Side-chain replacements in a nanobody against a YdhG-like protein

The target is a YdhG-like domain-containing protein from Leifsonia: MARGVEADTVEEYLDRIGEPFSAALRTVRDRIVELLPEAEQVISYRVPVFRYHGRGLIGLSATAKECSLLLMSPPAAAALDGTLSEGSFSGATLHFPPDAPLGVDTLRTIIAYRVAEAAR

The starting binder is a nanobody (VHH): QWQLVESGGGLVQAGGSLRLSCTASGFAVSDALMGWYRQTAGNEREWVAFILTSGRTHYADSVKGRFTISRDNAKNTVYLQMNSLKPEDTAVYYCAAFSIEGGRLLEYWGQGTPVTVSS

Here is the predicted structure of the unmutated complex.
Amino acid sequence: MARGVEADTVEEYLDRIGEPFSAALRTVRDRIVELLPEAEQVISYRVPVFRYHGRGLIGLSATAKECSLLLMSPPAAAALDGTLSEGSFSGATLHFPPDAPLGVDTLRTIIAYRVAEAAR
Amino acid sequence: QWQLVESGGGLVQAGGSLRLSCTASGFAVSDALMGWYRQTAGNEREWVAFILTSGRTHYADSVKGRFTISRDNAKNTVYLQMNSLKPEDTAVYYCAAFSIEGGRLLEYWGQGTPVTVSS
């Protein structure tokens, strides 16, 4: 359960998440970095969060059962639900199994939407 | 160079309609998330509508049922059809494009087209 992990950095968080979840989260984290290299990686709400232009866009976590991408926007999750080819939404969280890490196309869609939604 | 040019703004009476256009050059509108935003004096720019690369559309609650975003890929143009206009729709309307290419998020904005809805 991600809530019980105490970490000050994203690398520390990922080191403390057990396998196979840690490898899956690292795969998704690396894909996010490739898509949005200017994003700052921080620990916020006790999980890794990617910030862009001072705003948290998305986060990552894992439970004992599955990995999660946190959209950090219920409206974005509602708008994208039913449009993605992988994962399953629960509220503002997109769940995925560790043997099927979210792909670049899914992440690109989510990141572009969140950046557009936060644009001022 | 990448450019967005809005047109179609103007003065219209309440209850009327306008169609805004946003023509892109330098990239295909079908490859980007395209959006419309609007701004009144002294306020933050607010989101109005999106059209995703898939063609799916999304709207702010304040315009649902009255505004329609659409895309014509052959003309490389995105439209905002604004019906049942109200004085509170008065704003400068901006077109924006959001695309991720080569590991970079590209964000581009038009110069805006003013819309005035008189009572």
């Amino acid at each position: 359960m991600a809530r019980g992990v105490e970490a000050d950095t994203v690398e520390e968080y990922l080191d403390r998440i057990g396998e196979p979840f840690s490898a899956a989260l690292r795969t998704v984290r690396d894909r996010i970095v490739e898509l949005l290299p200017e994003a700052e990686q921080v620990i916020s709400y006790r999980v890794p969060v990617f910030r862009y232009h001072g705003r948290g866009l998305i986060g990552l976590s894992a439970t004992a059962k599955e990995c999660s991408l946190l959209l950090m926007s219920p409206p974005a999750a509602a708008a994208l639900d039913g449009t993605l080819s992988e994962g399953s939404f629960s509220g503002a969280t997109l769940h995925f199994p560790p043997d099927a890490p979210l792909g670049v196309d899914t992440l690109r869609t989510i990141i572009a939407y969140r950046v557009a939604e936060a644009a001022r | 160079q990448w450019q967005l040019v809005e047109s179609g703004g103007g003065l219209v009476q309440a209850g009327g309609s306008l169609r805004l256009s946003c023509t892109a050059s330098g990239f295909a509108v079908s490859d980007a998330l395209m959006g419309w935003y609007r701004q009144t004096a002294g306020n933050e720019r607010e989101w109005v509508a999106f059209i995703l690369t898939s063609g799916r559309t999304h709207y702010a609650d304040s315009v649902k049922g009255r505004f329609t975003i659409s895309r014509d890929n052959a003309k490389n143009t995105v439209y905002l059809q604004m019906n049942s206009l109200k004085p509170e729709d008065t704003a400068v309307y901006y077109c924006a494009a959001f695309s991720i290419e080569g590991g970079r998020l590209l964000e581009y904005w038009g110069q805006g087209t003013p819309v005035t809805v008189s009572s």

The site centres on the target helix carrying Arg108, Ile111, Ala112, Tyr113, Val115 and Ala116, and continues to Ala119 and Arg120 in the tail. Target patches around Leu35 and Ala79 flank it. Numbering is sequential along each chain and follows no antibody scheme. All structures and effects on binding here are computed, not measured.

Problem: Do F50Y and I100M together reduce the binder's predicted affinity for the target?

Solution: Yes, sharply, so the start remains the running best. In CDR2, Phe50 rests against target Tyr113, Ala116 and Glu117, while Ile100 in CDR3 meets target Leu35, Arg108 and Ile111. The candidate cannot be placed reliably on the target. The added hydroxyl or the more flexible methionine may disturb this packing.

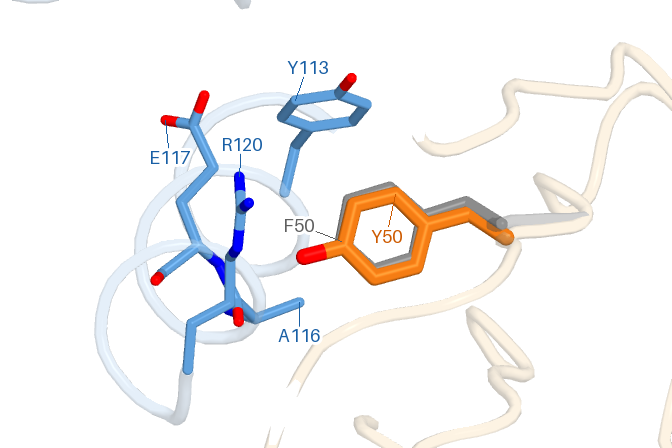
F50Y beside target Tyr113, Ala116, Glu117 and Arg120, with the old side chain gray, the new one orange and the target's residues blue. In every panel, a dashed line is a polar contact in that particular model; some don't hold up in repeat predictions, and the text doesn't count them.

Problem: Suppose L105V is introduced into CDR3. What happens to binding?

Solution: It is predicted to improve greatly, and this candidate becomes the running best. Valine touches the same target residues as leucine: Leu36, Tyr52 and Val115. Meanwhile the binder's Ile100 trades packing against target Arg108 for Ala112. The shorter hydrophobic side chain may let the loop settle more comfortably against the helix.

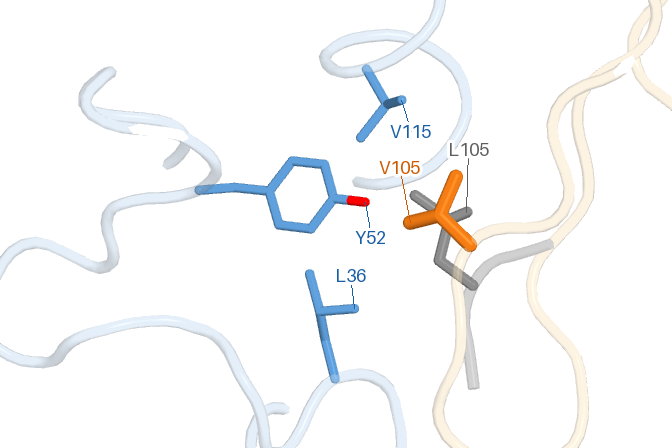
L105V with target Leu36, Tyr52 and Val115.

Problem: Does the candidate with F50Y and R56K, both in CDR2, hold the target more tightly?

Solution: Seemingly not; its modelled grip loosens. Lys56 keeps arginine's contact with target Thr83. Tyr50 leaves target Glu117 and forms hydrogen bonds to Arg120 and the Ala116 backbone, but the binder's framework residues Tyr37, Glu44 and Arg45 lose packing against the target's tail. The new bonds may not repay that loss.

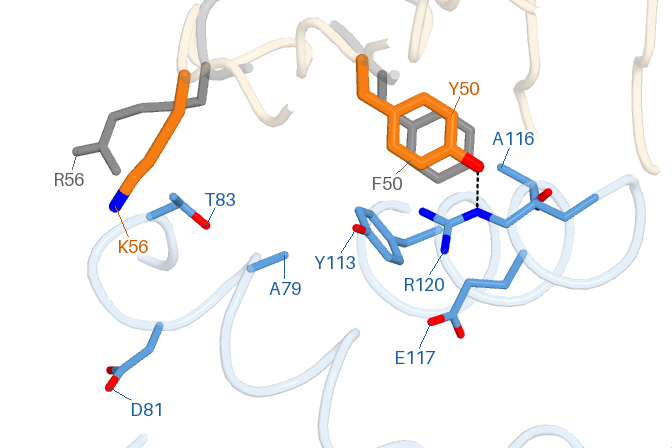
F50Y and R56K with target Thr83, Tyr113, Ala116, Glu117 and Arg120.

Problem: Is binding worse or better with L33N, F98M and I100D?

Solution: Far worse, by prediction. Leu33 in CDR1 covers target Tyr113 and Ala116. In CDR3, Phe98 covers target Ala116 and Ala119, and Ile100 lies against target Leu35, Ile111 and Ala112. No dependable complex emerges after the replacements. Burying an amide and a charge on this largely nonpolar surface is probably costly, though the three effects cannot be separated.

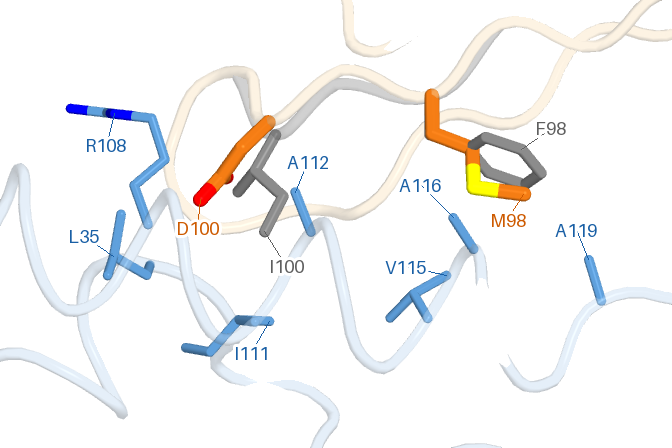
I100D and F98M laid onto the running best's pose, with target Leu35, Ile111, Ala112, Ala116 and Ala119.

Problem: Would R104T and E107Q in CDR3 hurt the binder's grip?

Solution: Yes, they are expected to weaken it. Arg104 grazes target Leu35 and Leu36, and threonine grazes only Leu35. Glu107 brushes target Ala119, and glutamine brushes Val115 too. The binder's Ile100 regains packing against target Arg108. Two charges disappear, but these small contact shifts do not explain the decline.

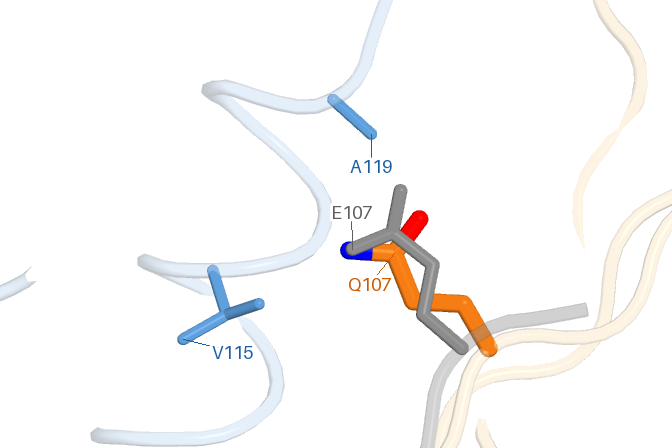
E107Q with target Val115 and Ala119.

Problem: Do R56S, H58G and G103F reduce the computed affinity?

Solution: Yes, by a wide margin. In CDR2, Arg56 leans on target Thr83, and His58 touches target Ala79 and hydrogen-bonds to its backbone. Gly103 in CDR3 skims the target from Glu34 to Pro37. The candidate has no trustworthy bound arrangement, which could reflect trimming CDR2, crowding CDR3 with a ring, or both.

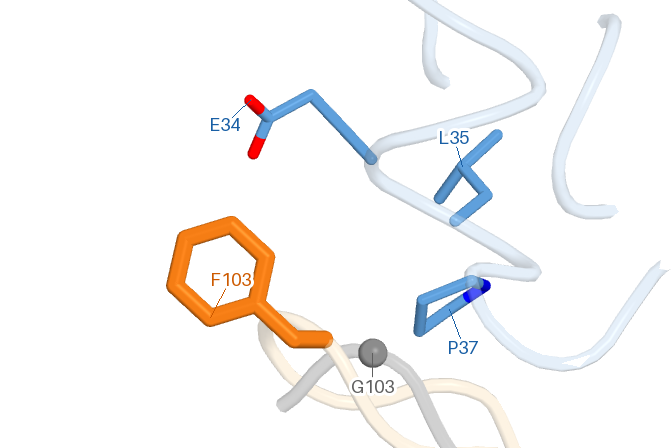
G103F with target Glu34, Leu35 and Pro37.

Problem: Suppose A32F in CDR1 and S99A in CDR3 are introduced. What happens to binding?

Solution: It improves in the prediction, and both replacements join the running best. Neither position contacts the target consistently, before or after. Elsewhere, the binder's Ile100 gains packing against target Arg108, while its Glu44 loses packing against target Arg120. The contacts offer no clear explanation, though either replacement might help position its neighbours in the loops.

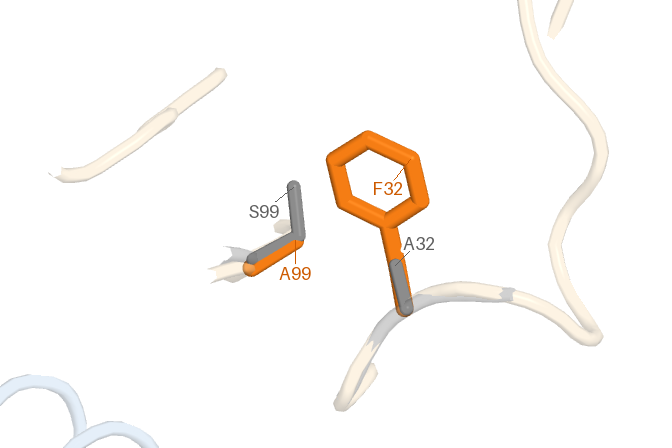
A32F and S99A, with no target residue near enough to draw.

Problem: Does the F98W candidate hold on to the target more tightly?

Solution: Seemingly not; its predicted grip loosens. Tryptophan covers target Ala116 and Ala119 just as phenylalanine does, but the binder's Arg45 no longer rests against target Arg120. The larger ring finds no new partner and may nudge the framework away from the tail.

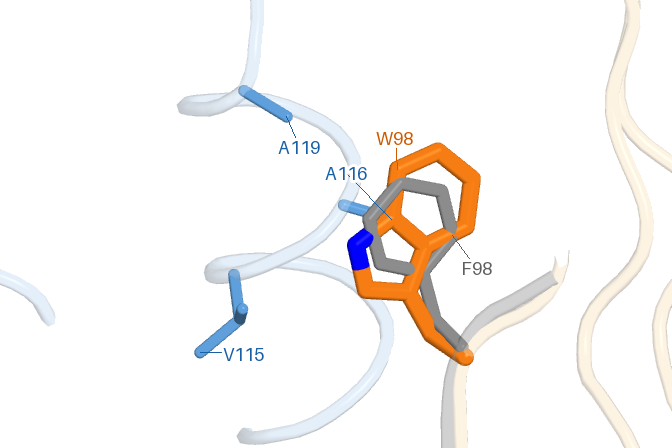
F98W with target Val115, Ala116 and Ala119.

Problem: Is binding worse or better with L33N alone?

Solution: Much worse, as computed. Leu33 lies against the target's Tyr113 ring and Ala116 methyl group, and with asparagine there the binder finds no convincing placement. The two side chains are similar in size, so this position probably depends on leucine's hydrophobic character.

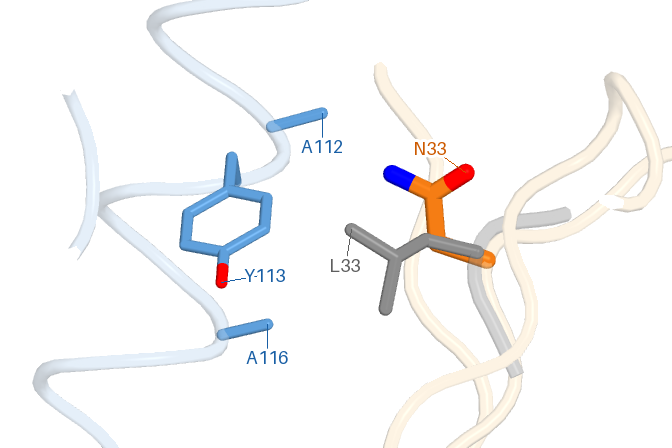
L33N with target Ala112, Tyr113 and Ala116.

Problem: Would F98Y with G103Y hurt the binder's grip on the target?

Solution: Yes, predicted binding weakens greatly. The ring at binder position 98 keeps target Ala116 but exchanges Ala119 for Val115. Tyr103 presses on target Pro37, which glycine only skims, and the binder's Val105 loses target Val115. Bulk at 103 may prop CDR3 away from the helix, although the hydroxyl at 98 could also contribute.

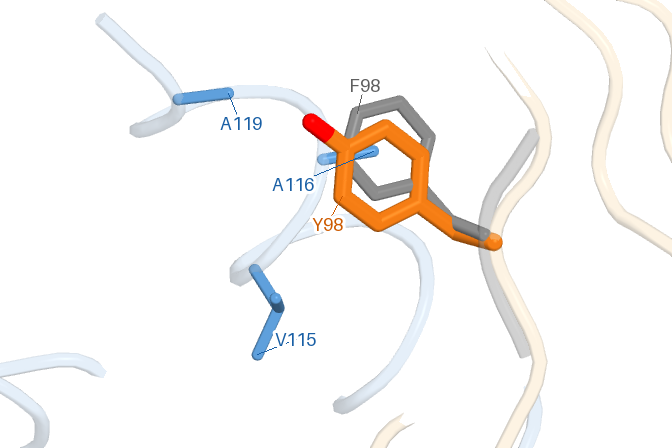
F98Y with target Val115, Ala116 and Ala119.

Problem: Do R56F, H58S and E101K reduce the binder's affinity for the target?

Solution: No, they raise its predicted affinity, and all three enter the running best. Phe56 keeps the contact with target Thr83 while giving up arginine's hydrogen bond to the Asp81 backbone. Where His58 touches target Ala79, Ser58 instead meets Tyr113 and hydrogen-bonds to it. Position 101 in CDR3 has no lasting contact either way. The binder also gains packing from Glu44 to target Arg120 and from Phe98 to target Val115. A small polar residue at 58 may improve the seating on the helix, but the credit belongs to the trio.

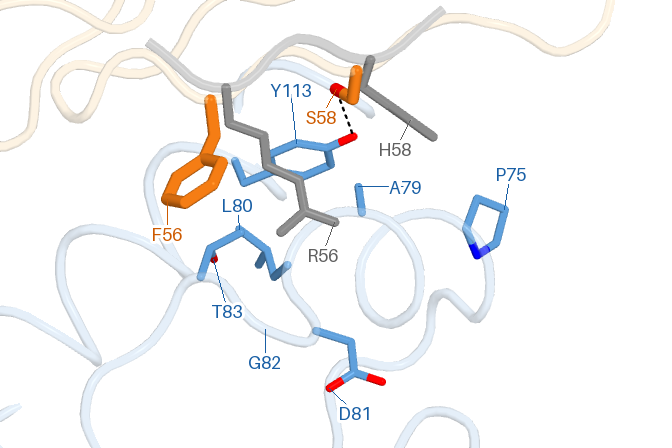
R56F and H58S with target Ala79, Asp81, Thr83 and Tyr113.

Problem: Suppose L33I and F56T are introduced. What happens to binding?

Solution: It is expected to weaken. Ile33 keeps target Tyr113 but meets Ala112 in place of Ala116, and Thr56 still touches target Thr83. The binder's Arg45 loses its packing and hydrogen bond with target Arg120, and its Ser58 loses packing against target Tyr113. Altered branching at 33 or the missing ring at 56 may shift the binder.

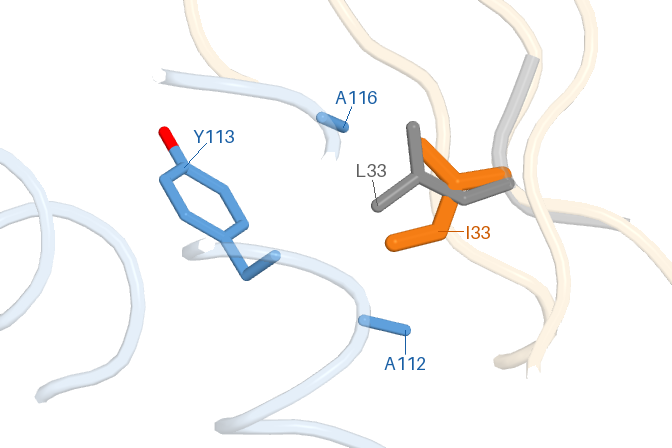
L33I with target Ala112, Tyr113 and Ala116.

Problem: Does the candidate with L52V and G103Y hold on more tightly?

Solution: Seemingly not; its modelled grip is far looser. In CDR2, Val52 retains leucine's contact with target Tyr113. Tyr103 turns glycine's light touch into packing against target Glu34 and Pro37. However, the binder's Phe98 and Val105 both lose target Val115, and its Ser58 loses packing against Tyr113. Contact gained at the edge appears to cost contact at the centre.

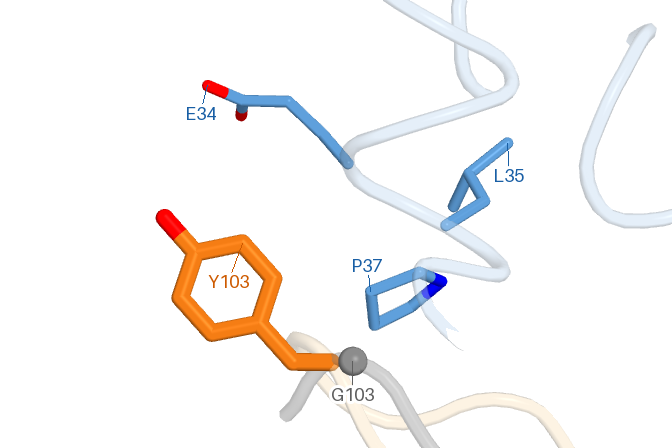
G103Y with target Glu34, Leu35 and Pro37.

Problem: Is binding worse or better with I100N and G103M?

Solution: It is predicted to be far worse. Ile100 nestles among target Leu35, Arg108, Ile111 and Ala112, with its backbone hydrogen-bonded to Arg108. The candidate yields no reliable complex to inspect. A polar amide in that mostly greasy niche and a long side chain at 103 are both plausible causes.

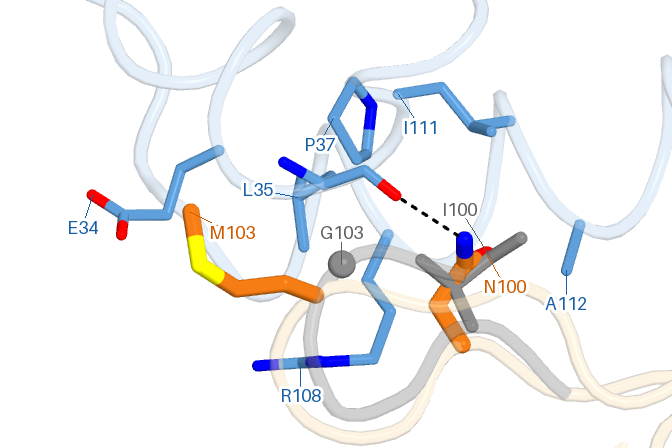
I100N and G103M with target Leu35, Pro37, Arg108, Ile111 and Ala112.

Problem: Would S58W hurt the binder's grip?

Solution: Yes, computed binding weakens. Tryptophan lies against target Ala78 and Ala79, giving up serine's packing and hydrogen bond with Tyr113. The binder's Phe98 also loses target Val115. A small hydroxyl partner for the tyrosine seems more useful here than a large ring on the flanking patch.

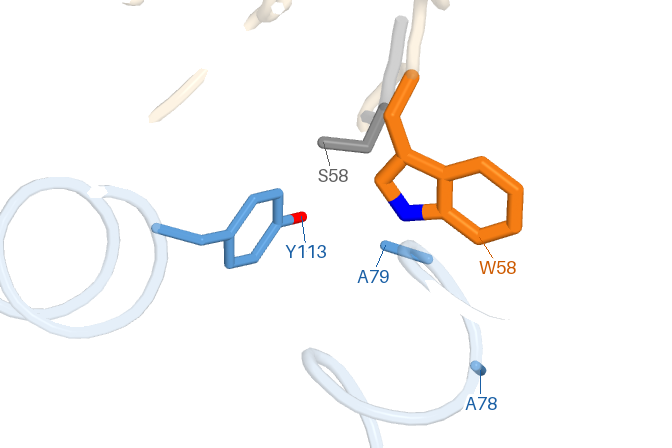
S58W with target Ala78, Ala79 and Tyr113.

Problem: Do F98Y, I100V and G103A reduce the predicted affinity?

Solution: Yes, severely. Tyr98 keeps phenylalanine's partners, the shorter Val100 loses target Ile111, and Ala103 bears on target Pro37. The binder also loses Arg45's hydrogen bond to the target Arg120 backbone, Ser58's packing against Tyr113 and Val105's against Val115. Each replacement is chemically modest, so together they suggest a closely fitted CDR3.

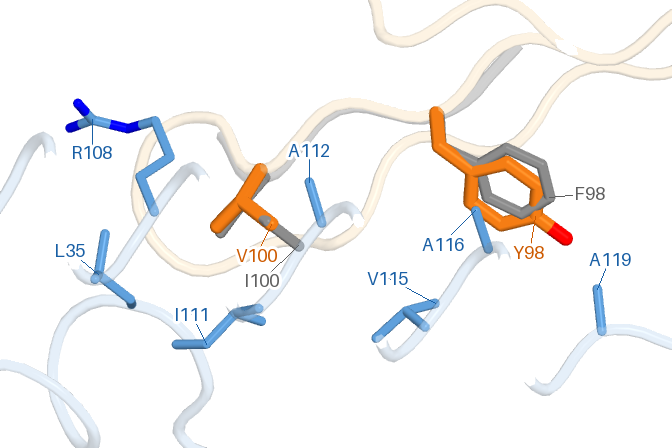
I100V and F98Y with target Leu35, Arg108, Ile111, Val115, Ala116 and Ala119.

Problem: Suppose D31S in CDR1 and T53P in CDR2 are introduced. What happens to binding?

Solution: Little change is predicted, and the running best stays as it is. Neither the old nor the new residues keep in contact with the target, which may explain why losing a charge and adding a rigid proline are tolerated.

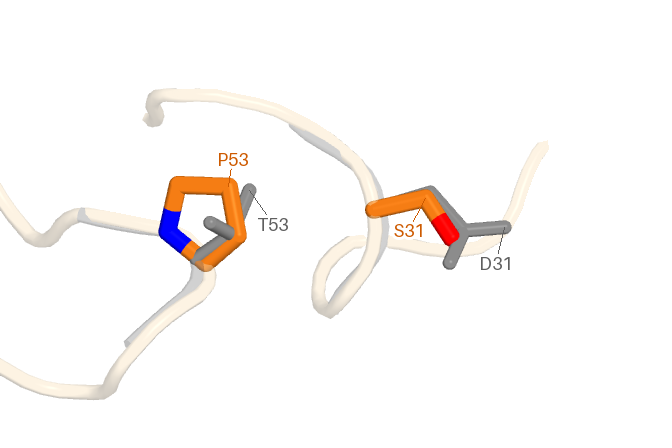
D31S and T53P, with no target residue near enough to draw.

Problem: Does the G103I candidate hold on to the target more tightly?

Solution: Seemingly not; its predicted grip loosens greatly. Isoleucine presses on target Pro37, where glycine passes lightly. The binder's Phe98 and Val105 lose target Val115, and its Ser58 loses packing against target Tyr113. This lone replacement supports the inference that a side chain at 103 wedges the binder away from the helix.

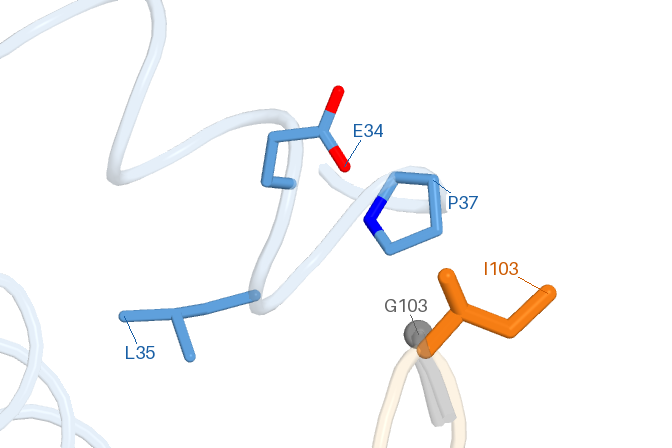
G103I with target Glu34, Leu35 and Pro37.

The best candidate overall carries A32F, R56F, H58S, S99A, E101K and L105V. Its interface is confidently modelled, and it is predicted to bind far better than the start.

Its sequence is: QWQLVESGGGLVQAGGSLRLSCTASGFAVSDFLMGWYRQTAGNEREWVAFILTSGFTSYADSVKGRFTISRDNAKNTVYLQMNSLKPEDTAVYYCAAFAIKGGRVLEYWGQGTPVTVSS

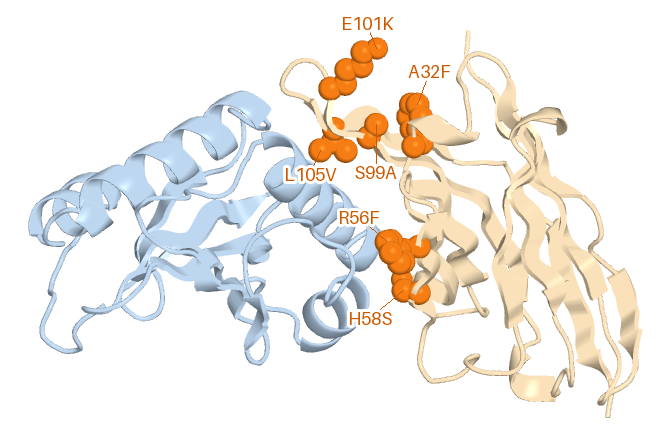
The whole final complex, with the target pale blue, the binder pale orange and the side chains that differ from the start as orange spheres.

The predictions favor a close hydrophobic fit over the target helix. The binder's Leu33, Phe50 and Leu52 gather around target Tyr113, its Phe98 covers Val115, Ala116 and Ala119, and its Ile100 fills the niche by Leu35 and Ile111. At binder position 105, compact valine is strongly preferred to leucine. The framework's Tyr37, Glu44, Arg45 and Trp109 hold the helix end and tail through hydrogen bonds, packing and a salt bridge from Glu44 to target Arg120.

In the binder's loops, they also favor glycine at 103 and a small hydrogen-bonding serine at 58. Phe56 and Lys101 are supported only alongside Ser58, and Phe32 and Ala99 only as a pair. The clearest things to avoid are bulk at 103, polar asparagine at 33, and tryptophan at 58 or 98. Tyrosine at 50 or 98 and departures from Ile100 also fare poorly, though they appear only in combinations.